# Side-chain swaps in a nanobody against 7,8-dihydroneopterin aldolase

A glutamate on a short helix, set among hydrophobic side chains, marked the site addressed here on the 7,8-dihydroneopterin aldolase of *Porphyromonas*. All complexes were modeled, so structures and binding outcomes alike were predictions, not measurements.

Target sequence: MKATIRIVNAHFYSYIGALPEEQVLGNRYIVNLTATYDASQAVQSDDVADAVSYADLYNVVADKIGHSRDNLLEYVAGQILKEILTNYKLVDSCEITIQKAIPPIAGIIEAASVTLAASREDNK

Starting nanobody: QLQLVESGGGLVQAGGSLRLSCTASGSTGRMGWFRQGPGKEREFVAVISSLGDFTYYVDSVKGRFTISRDNAKNTLYLQMNSLKSEDTAVYYCAAASLSERGKVYWGKGTRVTVSS

Numbering ran sequentially along each chain, not by an antibody scheme. The glutamate, target E21, initially met binder R30, A96, G102 and V104. Binder F34 and W106 lay against target V24, while binder V47, F54 and Y56 gathered around target Y13. Each design was made from, and compared with, the best so far, called the working design.

## F54→G

The modeled complex suggested that F54→G loosened binding relative to the starting nanobody. The phenylalanine, in the CDR2 region, had rested against target Y13 and R28. Glycine offered no side chain to cover them, and the binder could not be placed reliably. F54 was retained.

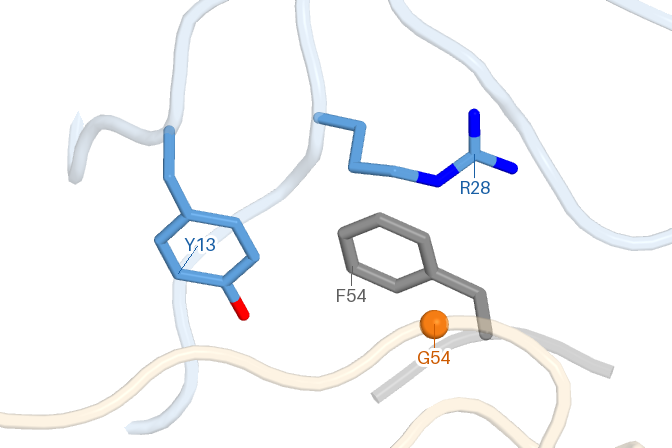
F54→G beside target Y13 and R28, with the old side chain in gray, the new residue in orange and target residues in blue. In every panel, a dashed line is a polar contact in that particular model; the text counts only contacts that most of the models share.

## V104→T

Carrying V104→T in CDR3, the binder was predicted to attach much less firmly. Valine had contacted target E21 and V24, whereas threonine gave no dependable complex. The two are nearly the same size, so exchanging a methyl for a hydroxyl probably spoiled a nonpolar contact. The swap was dropped.

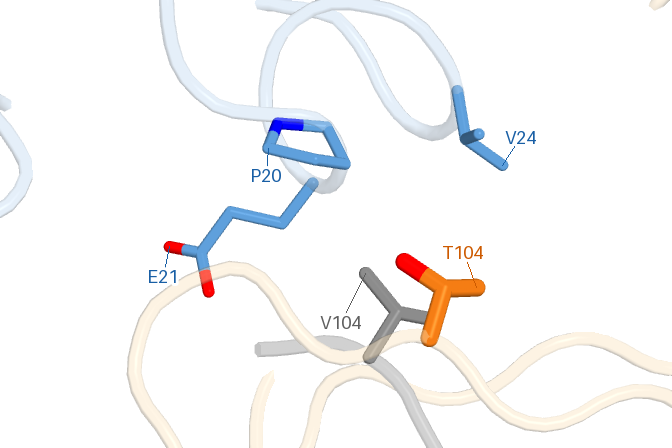
V104→T near target P20, E21 and V24.

## Y56→W

The predicted outcome of Y56→W for engagement of the target was essentially no change. Both rings, just beyond CDR2, lay against target Y13, and the larger indole found no additional partner. The working design kept its tyrosine.

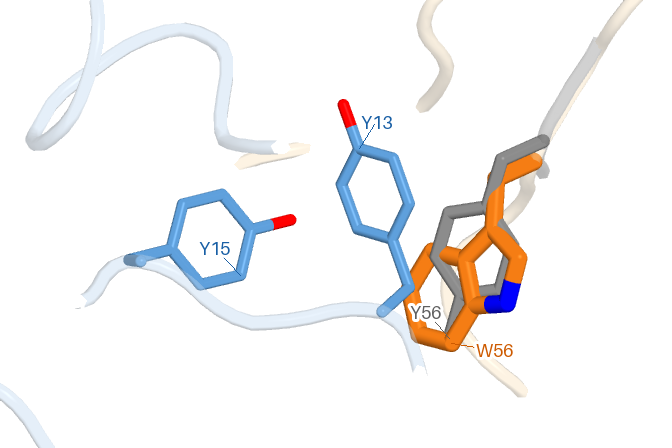
Y56→W beside target Y13 and Y15.

## Y56→F/G102→R

With Y56→F/G102→R, binding was expected to improve, and this became the working design. F56 preserved the contact with target Y13. In CDR3, G102 had offered only a backbone-to-backbone hydrogen bond with target E21. Arginine kept it, formed a salt bridge with E21, lay along target L19, E21 and P104, and hydrogen-bonded to the backbone of target I105.

Elsewhere, binder R30 gained a backbone hydrogen bond to target E21, contact with L25 and a hydrogen bond to N27. Binder R101 lost its bond to the target P104 backbone, and binder V104 left E21. Arginine's long stem and charged tip plausibly suited a glutamate in nonpolar surroundings, but neither swap was tested alone, so the gain belonged to the pair.

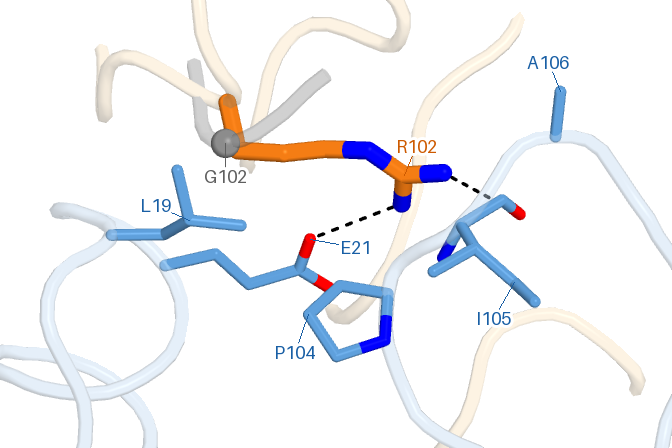
G102→R among target L19, E21, P104 and I105.

## R102→S/V104→A

Modeling indicated that R102→S/V104→A greatly loosened binding, and the pair was discarded. Binder R102 had spanned target L19, E21, P104 and I105, while binder V104 had rested on target P20 and V24. No trustworthy arrangement emerged with the shorter side chains, which probably could not reach those partners; their separate costs were unresolved.

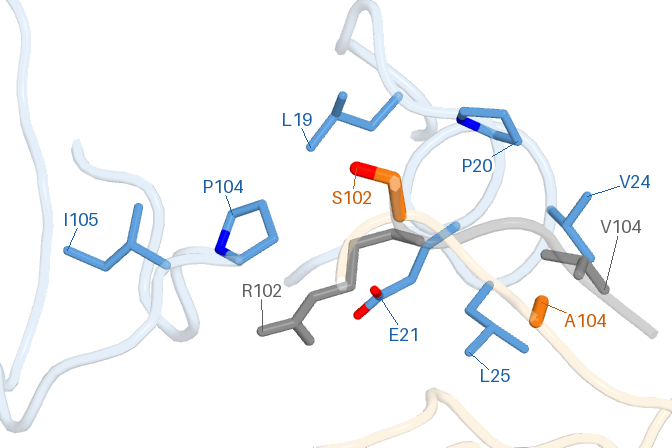
R102→S/V104→A near target L19, P20, E21, V24, P104 and I105.

## R30→Y

With R30→Y in CDR1, the binder was expected to hold the target far less firmly. Arginine had formed a salt bridge with target E21 and hydrogen bonds to N27 and the backbones of G26 and I102. A rigid, neutral ring presumably could not serve this polar network, and the binder's placement became uncertain. The swap was rejected.

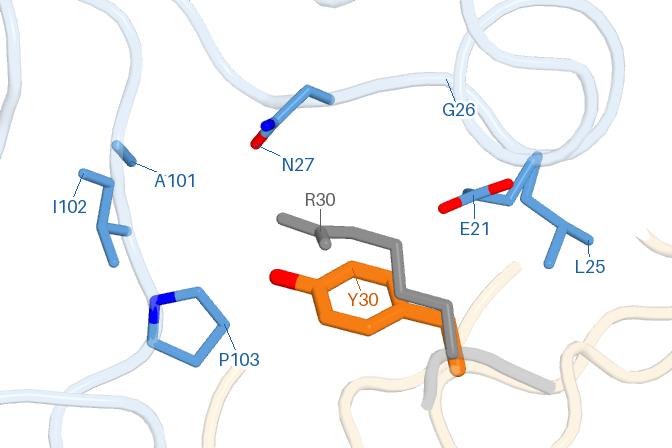
R30→Y among target E21, L25, G26, N27 and I102.

## F54→A

The computed outcome of F54→A was a large loss of engagement. Alanine touched target I102 instead of Y13 and R28, and binder R30 lost hydrogen bonds to target E21, N27 and I102. The phenyl ring, which was retained, may therefore have helped seat the binder as well as covering its own patch.

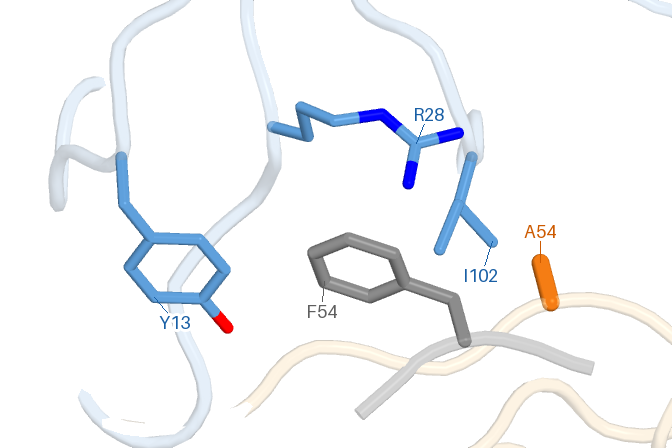
F54→A with target Y13, R28 and I102.

## R101→Y

Binding was predicted to be severely compromised by R101→Y, which was not kept. This CDR3 arginine had only grazed target L19 and P20. Tyrosine settled against L19 and binder V104 regained target E21, but binder R30 lost its packing and backbone hydrogen bond with E21, and binder V47 left target L25. The local gain apparently came at the expense of the wider fit.

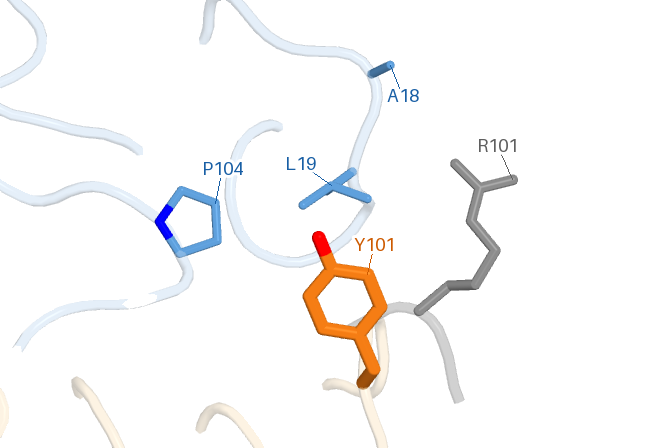
R101→Y near target A18, L19 and P104.

## F54→M/V104→Q

The model suggested that F54→M/V104→Q loosened binding sharply. The ring against target Y13 and R28 became a flexible chain, and the valine against target P20 and V24 became a longer, polar amide. Either could have disrupted nonpolar packing, but no reliable complex was available to distinguish them. Neither was carried forward.

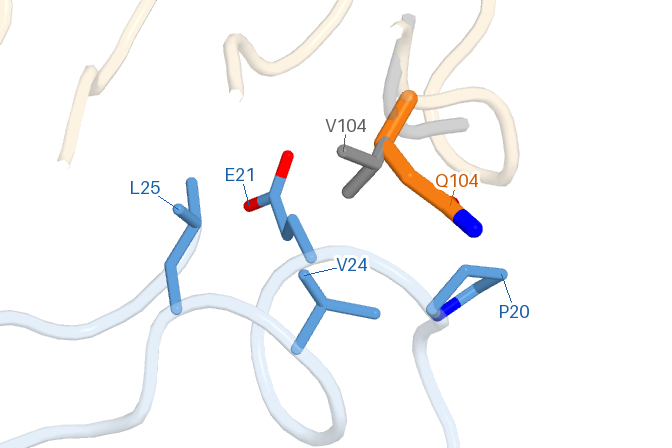
V104→Q beside target P20, E21, V24 and L25.

## R30→K

Carrying R30→K, the binder was predicted to attach more firmly, and the swap entered the working design. Lysine kept the backbone hydrogen bond to target E21, the packing against E21 and L25, and the hydrogen bonds to N27 and the G26 backbone. It gave up the E21 salt bridge and the bond to the target I102 backbone. The contacts alone thus did not explain the gain; a slimmer cation may simply have fitted more comfortably.

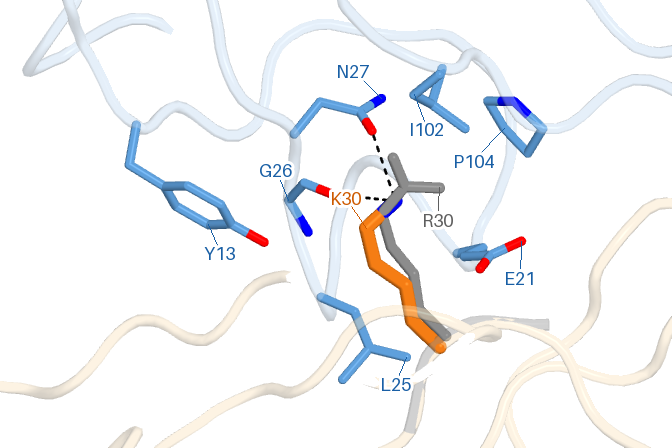
R30→K among target E21, L25, G26, N27 and I102.

## S50→Q

For S50→Q, the computed outcome was no appreciable change in engagement. Neither residue at this CDR2 position made lasting contact with the target, consistent with a location outside the interface. Serine stayed.

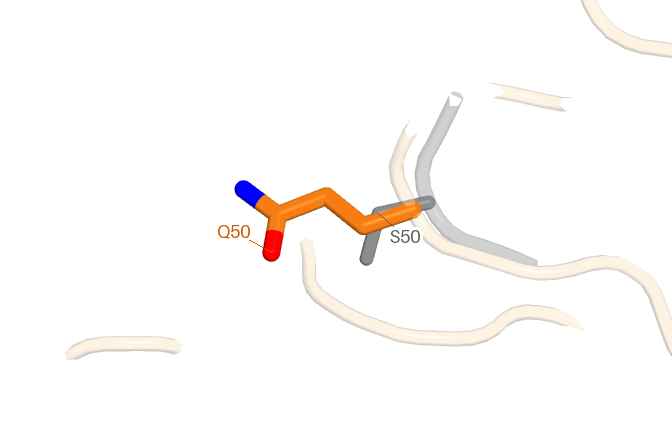
S50→Q, with no target residue close enough to be drawn.

## K103→F/V104→Y

With K103→F/V104→Y, binding was expected to be heavily compromised. Binder K103 had only brushed target P20, while V104 had fitted against P20 and V24. The aromatic pair yielded no credible placement and was dropped. Tyrosine may have crowded the target helix, although an effect of the phenylalanine could not be excluded.

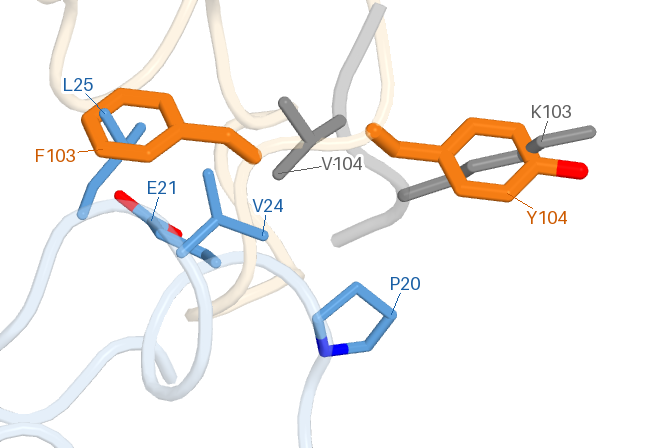
K103→F/V104→Y laid onto the earlier design's pose, near target P20, E21, V24 and L25.

## F56→I

The modeled complex pointed to looser binding for F56→I than for the working design. Isoleucine still touched target Y13, so no partner was lost. Since tyrosine and tryptophan had performed alike here, a flat aromatic face probably matched Y13 better than a branched chain. F56 remained.

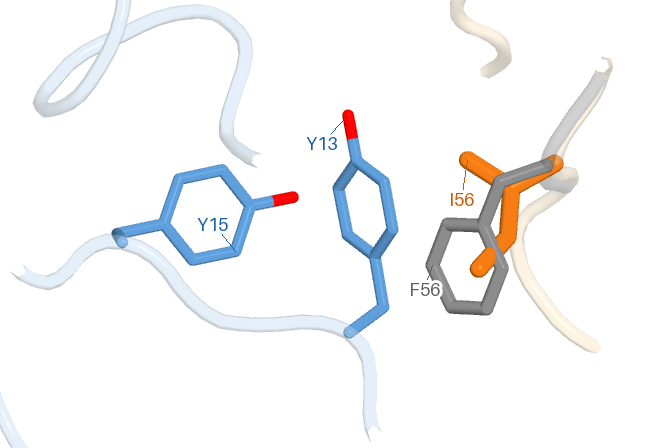
F56→I beside target Y13 and Y15.

## V47→M

Bearing V47→M, the binder was expected to attach less firmly. Valine, on the strand leading into CDR2, had touched both target Y13 and L25, whereas methionine kept only Y13. The compact, branched side chain seemed better shaped to sit between the two and was retained.

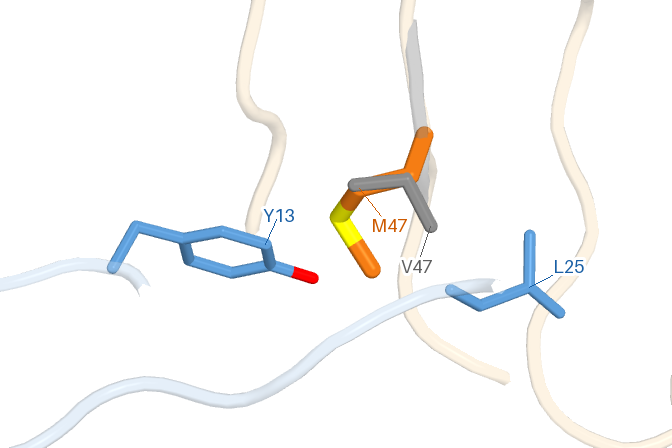
V47→M with target Y13 and L25.

## V47→W/F54→V

The predicted result of V47→W/F54→V was a large loss, and both swaps were set aside. Tryptophan merely skimmed target Y13 and N27 and no longer met L25, while V54 touched target I102 in place of Y13 and R28. Binder F44 and F56 picked up target Y13 and R28, respectively, and binder K30 lost its backbone hydrogen bond to target E21. This exchange of partners suggested a shift into a poorer orientation.

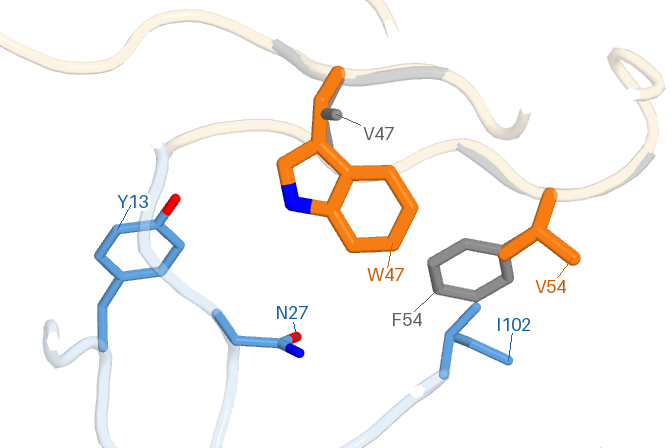
V47→W/F54→V near target Y13, N27 and I102, with the old binder laid onto the new pose.

## V47→F

Binding would probably be badly compromised by V47→F, according to the model. Phenylalanine met target Y13 and L25 just as valine had, so the contacts did not account for the loss. Together with the methionine result, it suggested limited room at this position. V47 stayed.

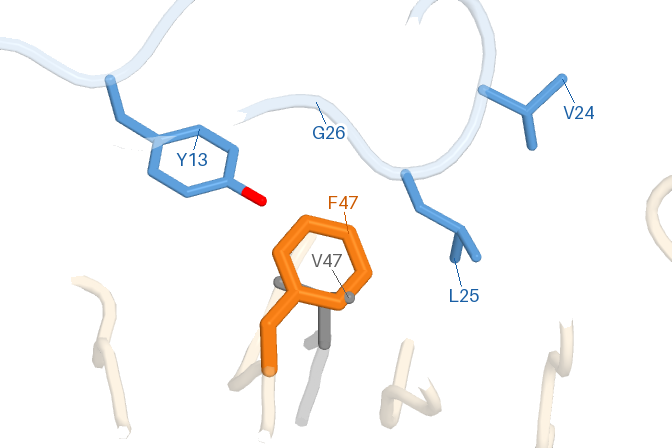
V47→F among target Y13, V24, L25 and G26.

## K30→W/M31→I

Modeling suggested that K30→W/M31→I loosened binding greatly, and the pair was discarded. Binder K30 had hydrogen-bonded with target E21, G26 and N27, whereas M31 had scarcely reached target L25. No well-defined complex resulted. A bulky indole at the polar site was a plausible cause, though it was not tested alone.

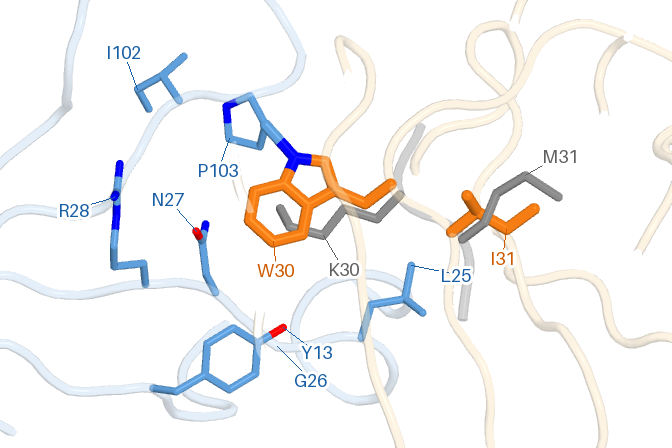
K30→W/M31→I near target Y13, L25, G26 and N27.

## K30→Y/K103→M

Carrying K30→Y/K103→M, the binder was predicted to attach far less firmly. The swaps removed positive charges beside target G26 and N27 and near target P20, and the binding position could not be established. The result echoed the earlier tyrosine at binder position 30, but methionine's share was unknown. Both lysines were kept.

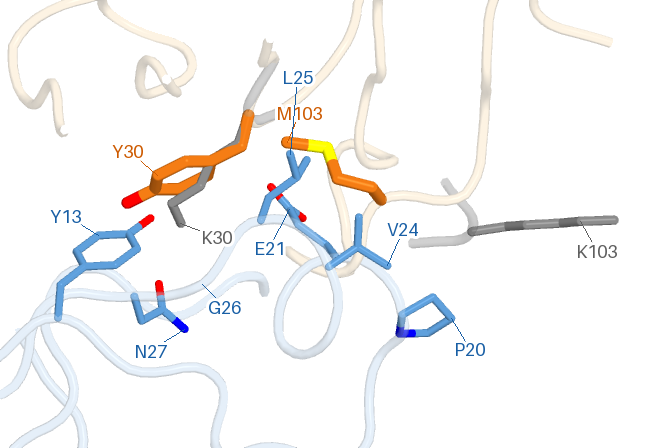
K30→Y/K103→M laid onto the earlier design's pose, near target P20, E21, G26 and N27.

## F56→Y/S99→T

The computed outcome of F56→Y/S99→T was a large loss of engagement, leaving the working design unchanged. Tyrosine still lay against target Y13, and neither residue at binder position 99 contacted the target consistently. However, binder R102 lost its contact with target L19 and its hydrogen bond to the I105 backbone. Threonine might have reshaped CDR3, or the restored hydroxyl might have shifted the binder; the two effects were not separated.

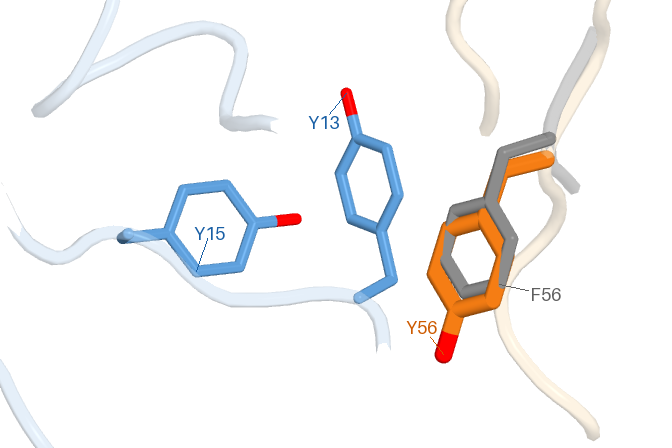
F56→Y beside target Y13 and Y15.

## R30→K/Y56→F/G102→R and the target's preferences

The best design overall carried R30→K/Y56→F/G102→R. It was predicted to bind far better than the starting nanobody, with moderate confidence in the modeled interface.

Final nanobody: QLQLVESGGGLVQAGGSLRLSCTASGSTGKMGWFRQGPGKEREFVAVISSLGDFTFYVDSVKGRFTISRDNAKNTLYLQMNSLKSEDTAVYYCAAASLSERRKVYWGKGTRVTVSS

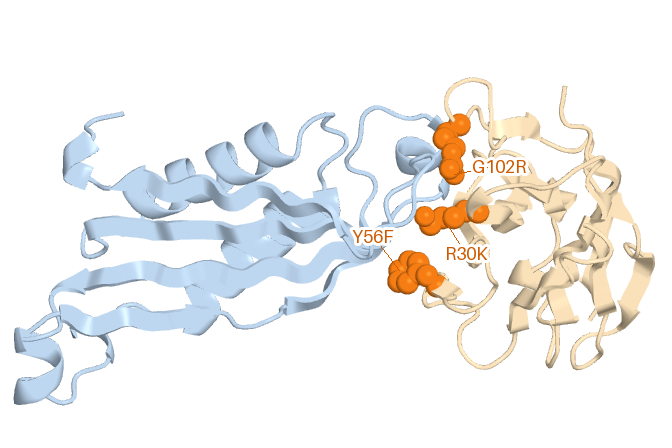
The whole final complex, with the target in pale blue, the binder in pale orange and the side chains changed by R30→K/Y56→F/G102→R as orange spheres.

Around target E21, the predictions favored long, positively charged binder side chains that could also hydrogen-bond to nearby loop backbone. Lysine was preferred to arginine at position 30, and arginine at 102, introduced together with F56, supplied a salt bridge. Around target Y13, they favored phenylalanine at binder position 54, an aromatic ring at 56 and a compact valine at 47. Against target P20 and V24, they favored the small, nonpolar binder V104. Binder F34, A96 and W106 also covered the helix but were never varied.

The predictions argued against rings at binder position 30, extra bulk at 47, small residues at 54, added polarity at 104 and tyrosine in place of R101. Overall, they favored flexible cations around the glutamate, flanked by closely sized hydrophobic side chains over target Y13, V24 and L25.